The binder covered a surface of a DUF4406 domain-containing protein from Eubacteriales made up of an exposed β-strand, the largely hydrophobic side chains beside it, and one face of a neighboring helix. The effects on binding described here, like the structures behind them, were computed rather than measured.

The target sequence was: MKRPVYLAGSIAKDPNYRVKFVRAEAALRKKGYNVLNPALLPEGLTRAEYMRICISMIDVAAAVFALPDAGESAGAQVELAYCRYIGKPVVELEEDRA

The starting design, an 87-residue minibinder, was: SLYEELKKNKEALKEYFGLDDDASDEEIDAMLDVVDAYSESGLELDLGLFAKMGVNRVSFTVNGKRARFKYDPDTDKFKLKSVEKLQ

This is the structural model for those sequences.
Amino acid sequence: MKRPVYLAGSIAKDPNYRVKFVRAEAALRKKGYNVLNPALLPEGLTRAEYMRICISMIDVAAAVFALPDAGESAGAQVELAYCRYIGKPVVELEEDRA
Amino acid sequence: SLYEELKKNKEALKEYFGLDDDASDEEIDAMLDVVDAYSESGLELDLGLFAKMGVNRVSFTVNGKRARFKYDPDTDKFKLKSVEKLQ
């Protein structure tokens, strides 16, 4: 196990966001990844405060894994644009619509 | 290591990433970019992980290219569907 990966996905409009992030983290950890999980941050921060912390996590991460709903999140869209700008590898996870 | 094998053996690379036998140089180069990025980062590349996470499409964006994969239930493998240059 070496450098961690960062999980990007929707939080603001998903009342079950902790469950999906924890499940994704558990799957990655079972395969030997270290994970930086923004869902573990305390509630009650502003968008700017979350972004400041999350950009720092992305900086140190080896890659960013975008959950299927990342395209629905303004915050995740900012994070992915940042990754594109700095050349951070990105893995986008997608699923068919239910 | 997996990375060393994939970098030195084009047929292994094609099989691992689900490329056709007549894969283009662009497709091959894109897969080598993915292998290089994962090797440099110390990440373990495991396409089977994504199926276990309940996704059936995955994209890798590395070095200004996006490689898109789709799960093929007939072969139980992800297959490369496209490579796109970004910007």
């Amino acid at each position: 196990m070496k450098r961690p990966v960062y999980l990007a996905g929707s939080i603001a409009k998903d009342p079950n966001y902790r469950v999906k992030f924890v499940r994704a983290e558990a799957a990655l950890r079972k395969k030997g990844y270290n994970v930086l999980n923004p869902a573990l941050l305390p509630e009650g921060l502003t968008r700017a405060e979350y972004m400041r912390i999350c950009i720092s996590m992305i900086d140190v991460a080896a890659a960013v894994f975008a959950l299927p709903d990342a395209g629905e999140s303004a915050g995740a869209q900012v994070e992915l644009a940042y990754c594109r700008y700095i050349g951070k590898p990105v893995v986008e996870l997608e699923e068919d619509r239910a | 290591s997996l990375y060393e094998e994939l970098k030195k053996n084009k047929e292994a690379l094609k099989e691992y990433f689900g490329l056709d036998d007549d894969a283009s140089d662009e497709e091959i180069d894109a897969m080598l970019d993915v292998v290089d990025a994962y090797s440099e980062s110390g990440l373990e590349l495991d396409l089977g992980l994504f199926a276990k996470m309940g996704v059936n499409r995955v994209s890798f964006t590395v070095n200004g290219k996006r490689a898109r994969f789709k799960y093929d239930p007939d072969t139980d493998k992800f297959k490369l569907k496209s490579v796109e240059k970004l910007q």

In the starting model, the binder's first strand paired with the target through backbone hydrogen bonds to target residues V90, E92 and E94. Its fourth helix lay against target residues including A24, A27, F65 and L93. Each mutant was compared with the parent sequence, meaning the best design at that point.

The substitution T61V altered the binder's first strand, where threonine made a backbone hydrogen bond with target V90. The mutant's predicted affinity was higher than that of the parent sequence, and T61V was carried forward. Valine kept the hydrogen bond and also packed against target E92, as binder S59 now did. Exchanging a hydroxyl for a methyl preserves the β-branched shape that suits a strand, and probably improved contact with the nonpolar stem of the glutamate.

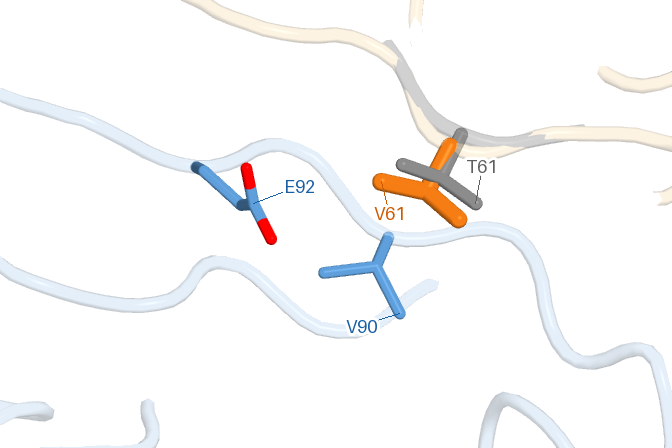
T61V is shown with target V90 and E92, with the old side chain in gray, the new one in orange and target residues in blue. Dashes in these pictures mark polar contacts in a single prediction; only those that persist from model to model count as bonds in the text.

In the binder's third helix, S41E replaced a serine that rested against target A62. The prediction was that this was likely a wash, and serine was retained. Glutamate preserved the contact and formed a salt bridge with target R3, while binder D46 gained packing against target K31. The new charge pair may have repaid little more than the cost of desolvating and ordering two flexible side chains.

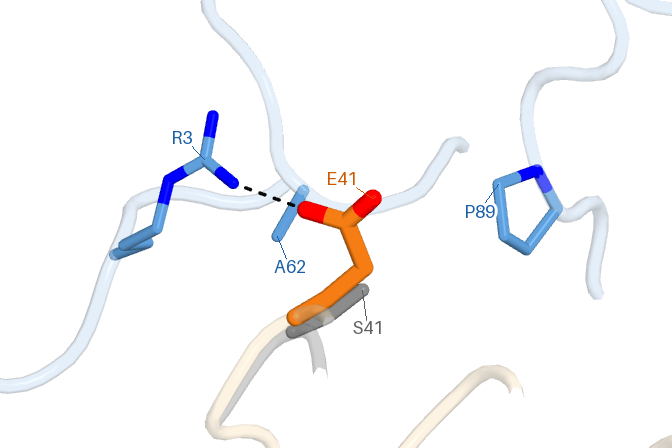
S41E is shown with target R3, A62 and P89.

V61S exchanged the binder valine that hydrogen-bonded to target V90 and lay against target E92. With this substitution, the binder was expected to bind far worse, so valine stayed. The backbone bond survived, but neither binder residue 61 nor S59 packed against target E92, and binder E44 lost a salt bridge to target K2. Small gains in packing elsewhere evidently did not compensate. The order of valine, then threonine, then serine suggested that both β-branching and nonpolar surface mattered here.

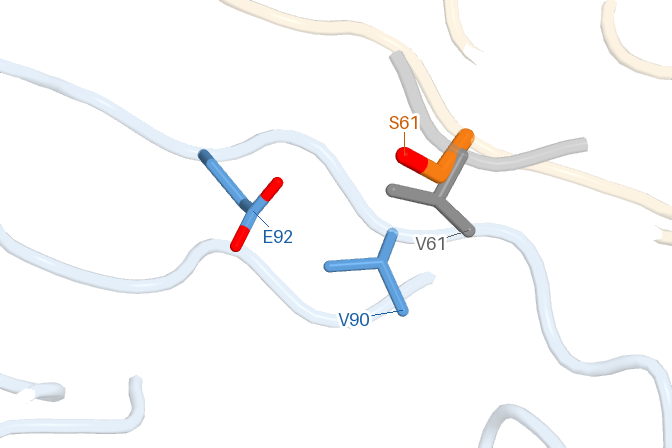
V61S is shown with target V90 and E92.

The adjacent substitution, V62Y, put an aromatic ring in place of a binder valine that only grazed target P89. The calculation suggested poorer binding, and the mutant was set aside. Tyrosine found no lasting contact with the target. Its larger ring probably could not use the space available to the compact valine.

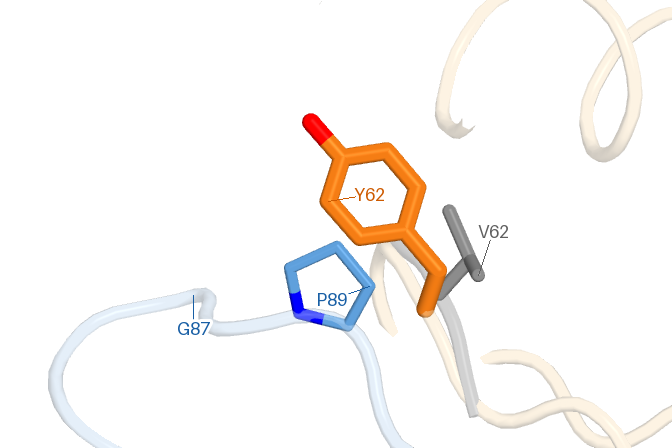
V62Y is shown with target G87 and P89.

F60Y added a hydroxyl to a phenylalanine in the same binder strand, whose ring lay against target V91. Predicted binding worsened, and the substitution was dropped. Tyrosine still touched V91, but binder S41 lost contact with target A62 and binder E44 lost its salt bridge to target K2. The extra length and polarity may have been hard to accommodate in hydrophobic surroundings.

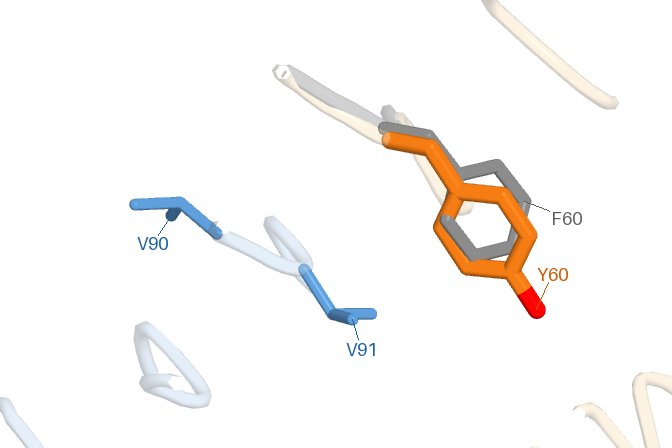
F60Y is shown with target V90 and V91.

In the loop leading into that strand, V55F enlarged a binder residue that touched target L93 and E94. The mutant had higher computed affinity and became the parent sequence. Phenylalanine held both contacts and extended to target A24 and P68. Elsewhere, binder R66 gained packing against target E92, while binder L49 lost contact with target A27. The ring appeared to fill a nonpolar space that valine was too short to span.

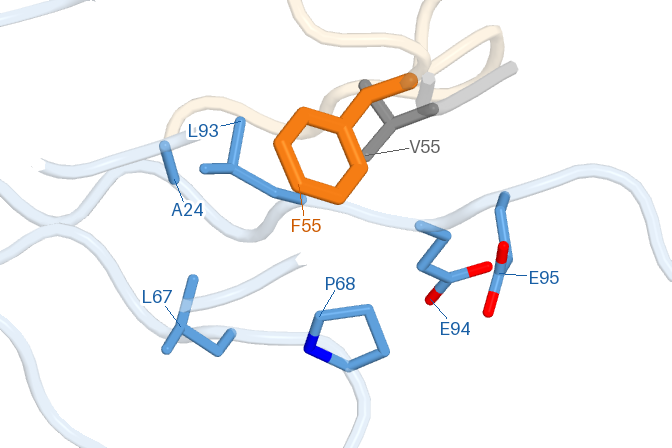
V55F is shown with target A24, L67, P68, L93, E94 and E95.

N56S shortened a binder asparagine that paired with the backbone of target E94, touched target E95 and D96, and hydrogen-bonded to D96. In the model this was likely neutral, and asparagine was kept. Serine reproduced the bonds to E94 and D96 and gave up only the packing against E95. Either small polar residue therefore seemed adequate at this end of the strand.

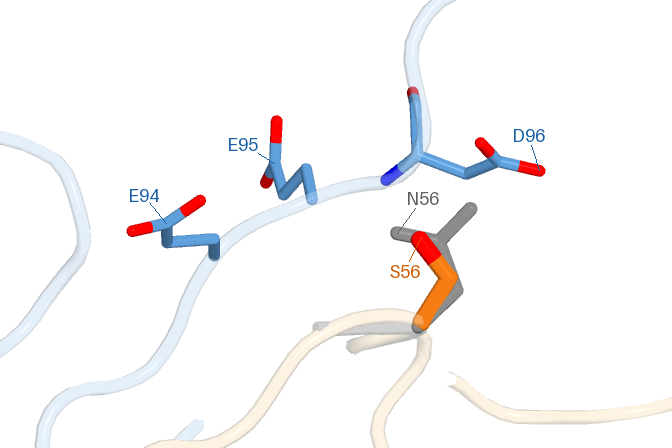
N56S is shown with target E94, E95 and D96.

F60L replaced the binder's aromatic contact with target V91 by an aliphatic side chain. With this change, the binder was predicted to bind better, and F60L joined T61V and V55F in the parent sequence. Leucine still packed against V91, while binder D46 gained a backbone hydrogen bond to target Y33 and binder F55 reached target E95. Taken with the tyrosine result, this suggested that a smaller hydrophobic residue let the surrounding interface settle more favorably.

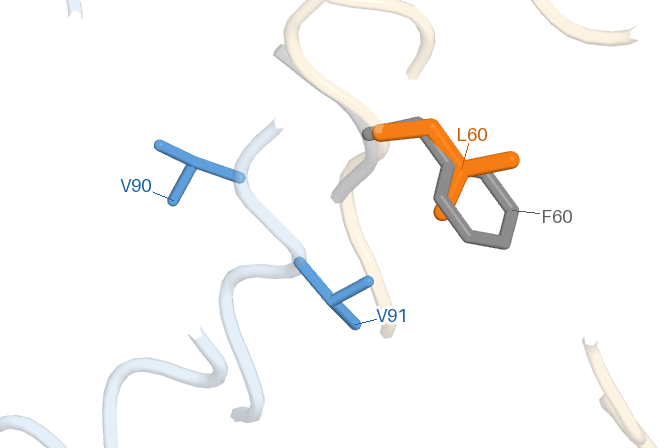
F60L is shown with target V90 and V91.

Y38R introduced a positive charge into the binder's third helix, where tyrosine lay against target A63 and P89. Modelling suggested much poorer binding, and tyrosine was retained. Arginine made no persistent contact with the target. Binder L43 shifted from target V5 and A62 toward A63, and binder D46 lost its bond to target Y33, although binder E44 gained a salt bridge with target K2. A flexible, charged chain was probably a poor substitute for a ring on this nonpolar patch.

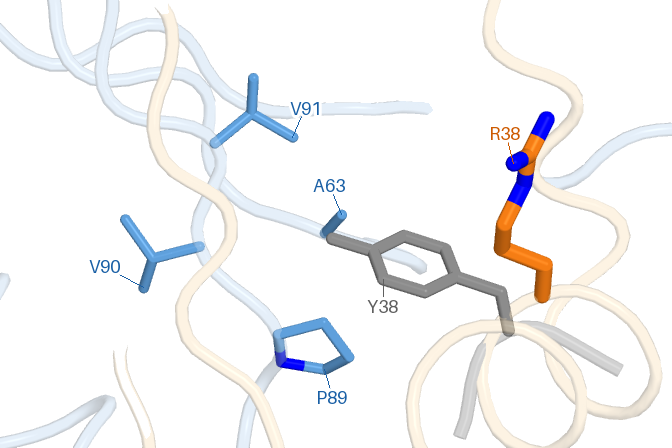
Y38R is shown with target A63, P89, V90 and V91.

F55L put leucine in place of the binder phenylalanine that now touched target P68, L93, E94 and E95. Computed binding worsened sharply, and the parent sequence stood. Leucine reached only L93. In addition, binder N56 lost its backbone bond with target E94, while binder S41 formed new hydrogen bonds to target R3 and A62. Since both valine and leucine fared worse than phenylalanine, the site seemed to need the reach of the ring as well as hydrophobicity.

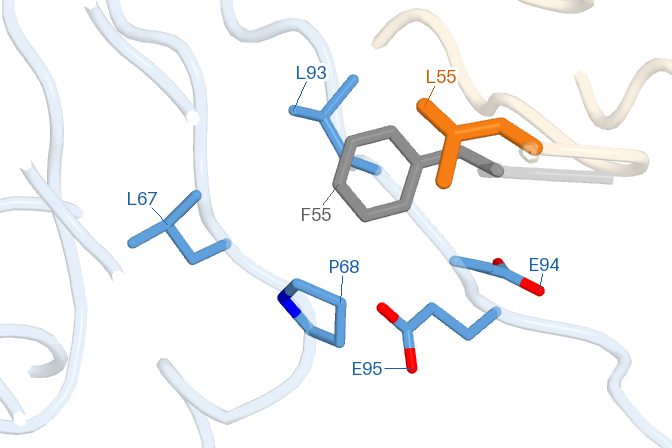
F55L is shown with target L67, P68, L93, E94 and E95.

In the loop between the binder's third and fourth helices, L45A shortened a leucine that packed against target F65. The mutant's predicted affinity was far lower, and it was not kept. Alanine had no stable target contact, and binder Y38, S41 and L43 lost packing against target A63, A62 and V5, respectively, though Y38 gained a hydrogen bond to the backbone of target V90. Leucine may thus have anchored the loop and helped position its neighbors.

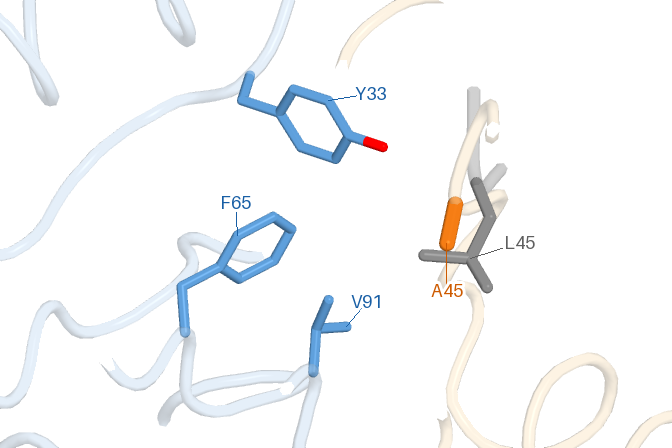
L45A is shown with target Y33, F65 and V91.

K52E reversed the charge of a lysine in the binder's fourth helix that had no consistent contact with the target. It was predicted to make little difference, so lysine remained. Glutamate did form a salt bridge with target K31. As with S41E, an added charge pair brought no clear benefit, perhaps because it was exposed to water and K31 already had a partner in binder D46.

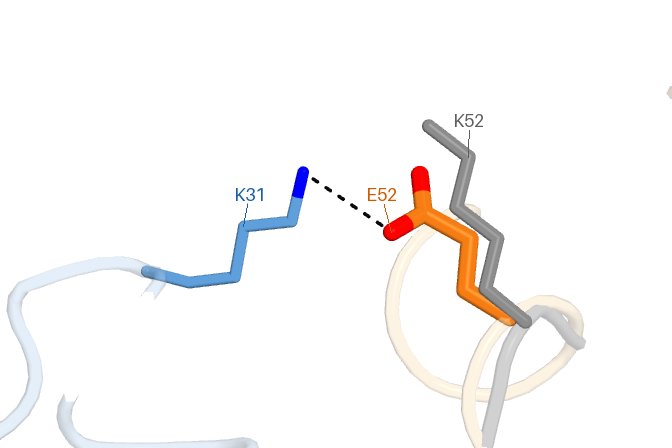
K52E is shown with target K31.

L45M exchanged the binder leucine on target F65 for a longer, unbranched hydrophobic residue. With methionine there, the binder was expected to bind worse, and leucine was kept. Methionine did not settle against the target, and binder Y38, L43 and M53 lost contact with target A63, A62 and L28, respectively. The penalty was milder than for alanine, suggesting that nonpolar bulk helped but that leucine's branched shape fitted better.

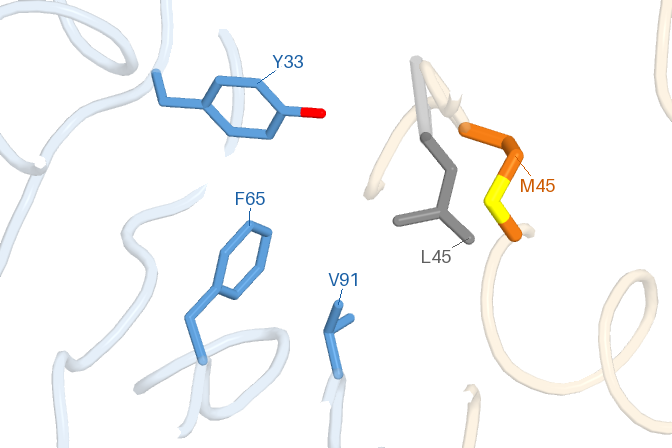
L45M is shown with target Y33, F65 and V91.

F50W enlarged a ring in the binder's fourth helix that sat against target F65, V91 and L93. The calculation pointed to poorer binding, and the substitution was not adopted. Tryptophan kept F65 and L93 but traded V91 for target L28. Among other rearrangements, binder Y38 left target A63, and binder L43 moved onto it from target V5 and A62. The bulkier indole probably displaced packing that suited phenylalanine.

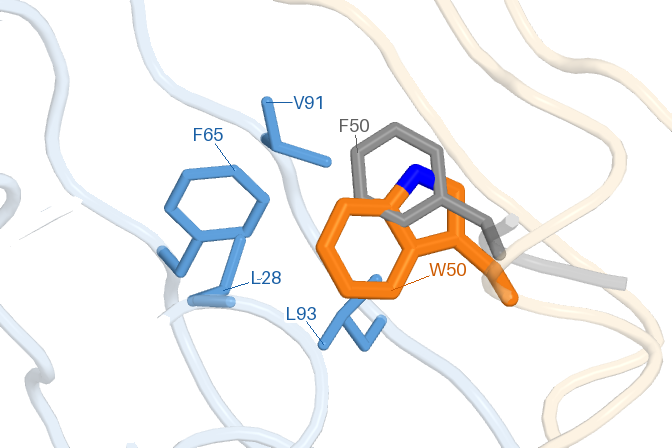
F50W is shown with target L28, F65, V91 and L93.

Y38K placed lysine where the binder's tyrosine covered target A63 and P89. Modelled binding deteriorated greatly, leaving the parent sequence unchanged. Lysine held no steady contact, binder L43 lost target V5, and binder D46 and L49 both lost their interactions with target Y33. The agreement with Y38R supported the inference that this patch preferred an aromatic surface to a long cationic chain, although loss of the ring and gain of charge could not be separated.

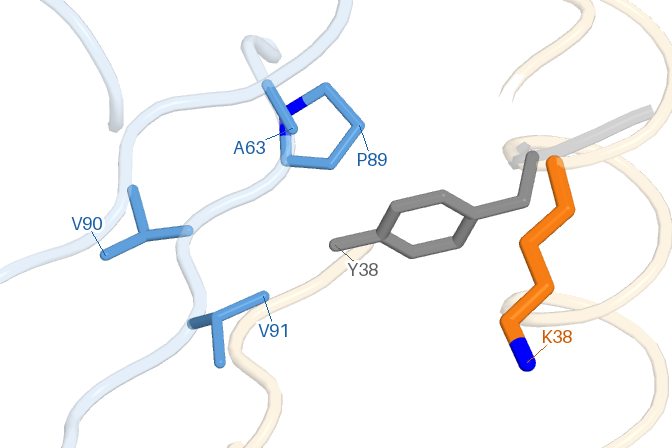
Y38K is shown with target A63, P89, V90 and V91.

F50P substituted proline for the binder phenylalanine that bridged target F65, V91 and L93. The mutant's computed affinity was lower, and phenylalanine was retained. Proline touched only L93, and binder Y38 and L43 shifted much as they had with tryptophan. The smaller side chain probably left the hydrophobic surface underfilled, and proline may also have strained the helix.

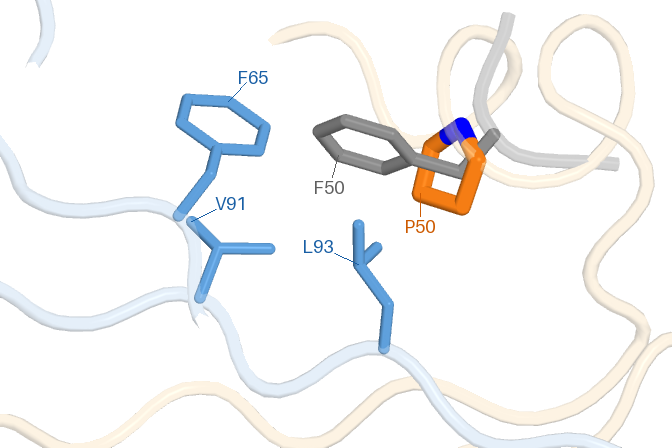
F50P is shown with target F65, V91 and L93.

The best design overall combined V55F, F60L and T61V. It was predicted to bind far better than the starting design, and its interface was modelled with confidence. Its sequence was: SLYEELKKNKEALKEYFGLDDDASDEEIDAMLDVVDAYSESGLELDLGLFAKMGFNRVSLVVNGKRARFKYDPDTDKFKLKSVEKLQ

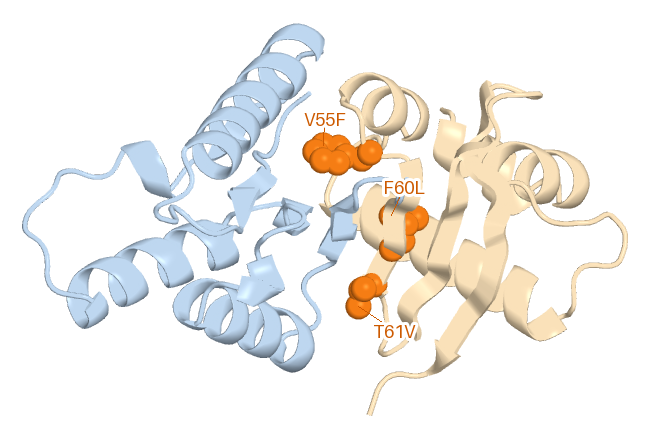
The final complex is shown with the target in pale blue, the binder in pale orange and the side chains that differ from the start as orange spheres.

Taken together, the predictions favored a binder that paired its backbone with target V90, E92 and E94, through binder residues 56, 57, 59 and 61, and covered the adjoining surface with closely fitted hydrophobic side chains. Along the binder's strand, they preferred leucine at 60 against target V91, valine at 61 against target E92, and valine at 62 beside target P89, while either asparagine or serine served at 56. Outside the strand, they favored tyrosine at binder position 38 over target A63 and P89, leucine at 45 against target F65, phenylalanine at 50 across target F65, V91 and L93, and phenylalanine at 55 reaching from target L93 to P68.

The changes to avoid in the binder, according to the predictions, were a positive charge at 38, a short or unbranched residue at 45, tryptophan or proline at 50, a smaller aliphatic residue at 55, aromatic bulk at 60 or 62, and a hydroxyl-bearing residue at 61. Additional salt bridges to target R3 or K31 were tolerated but left predicted affinity about the same. Every predicted gain came from a substitution that placed a nonpolar side chain in or just before the pairing strand.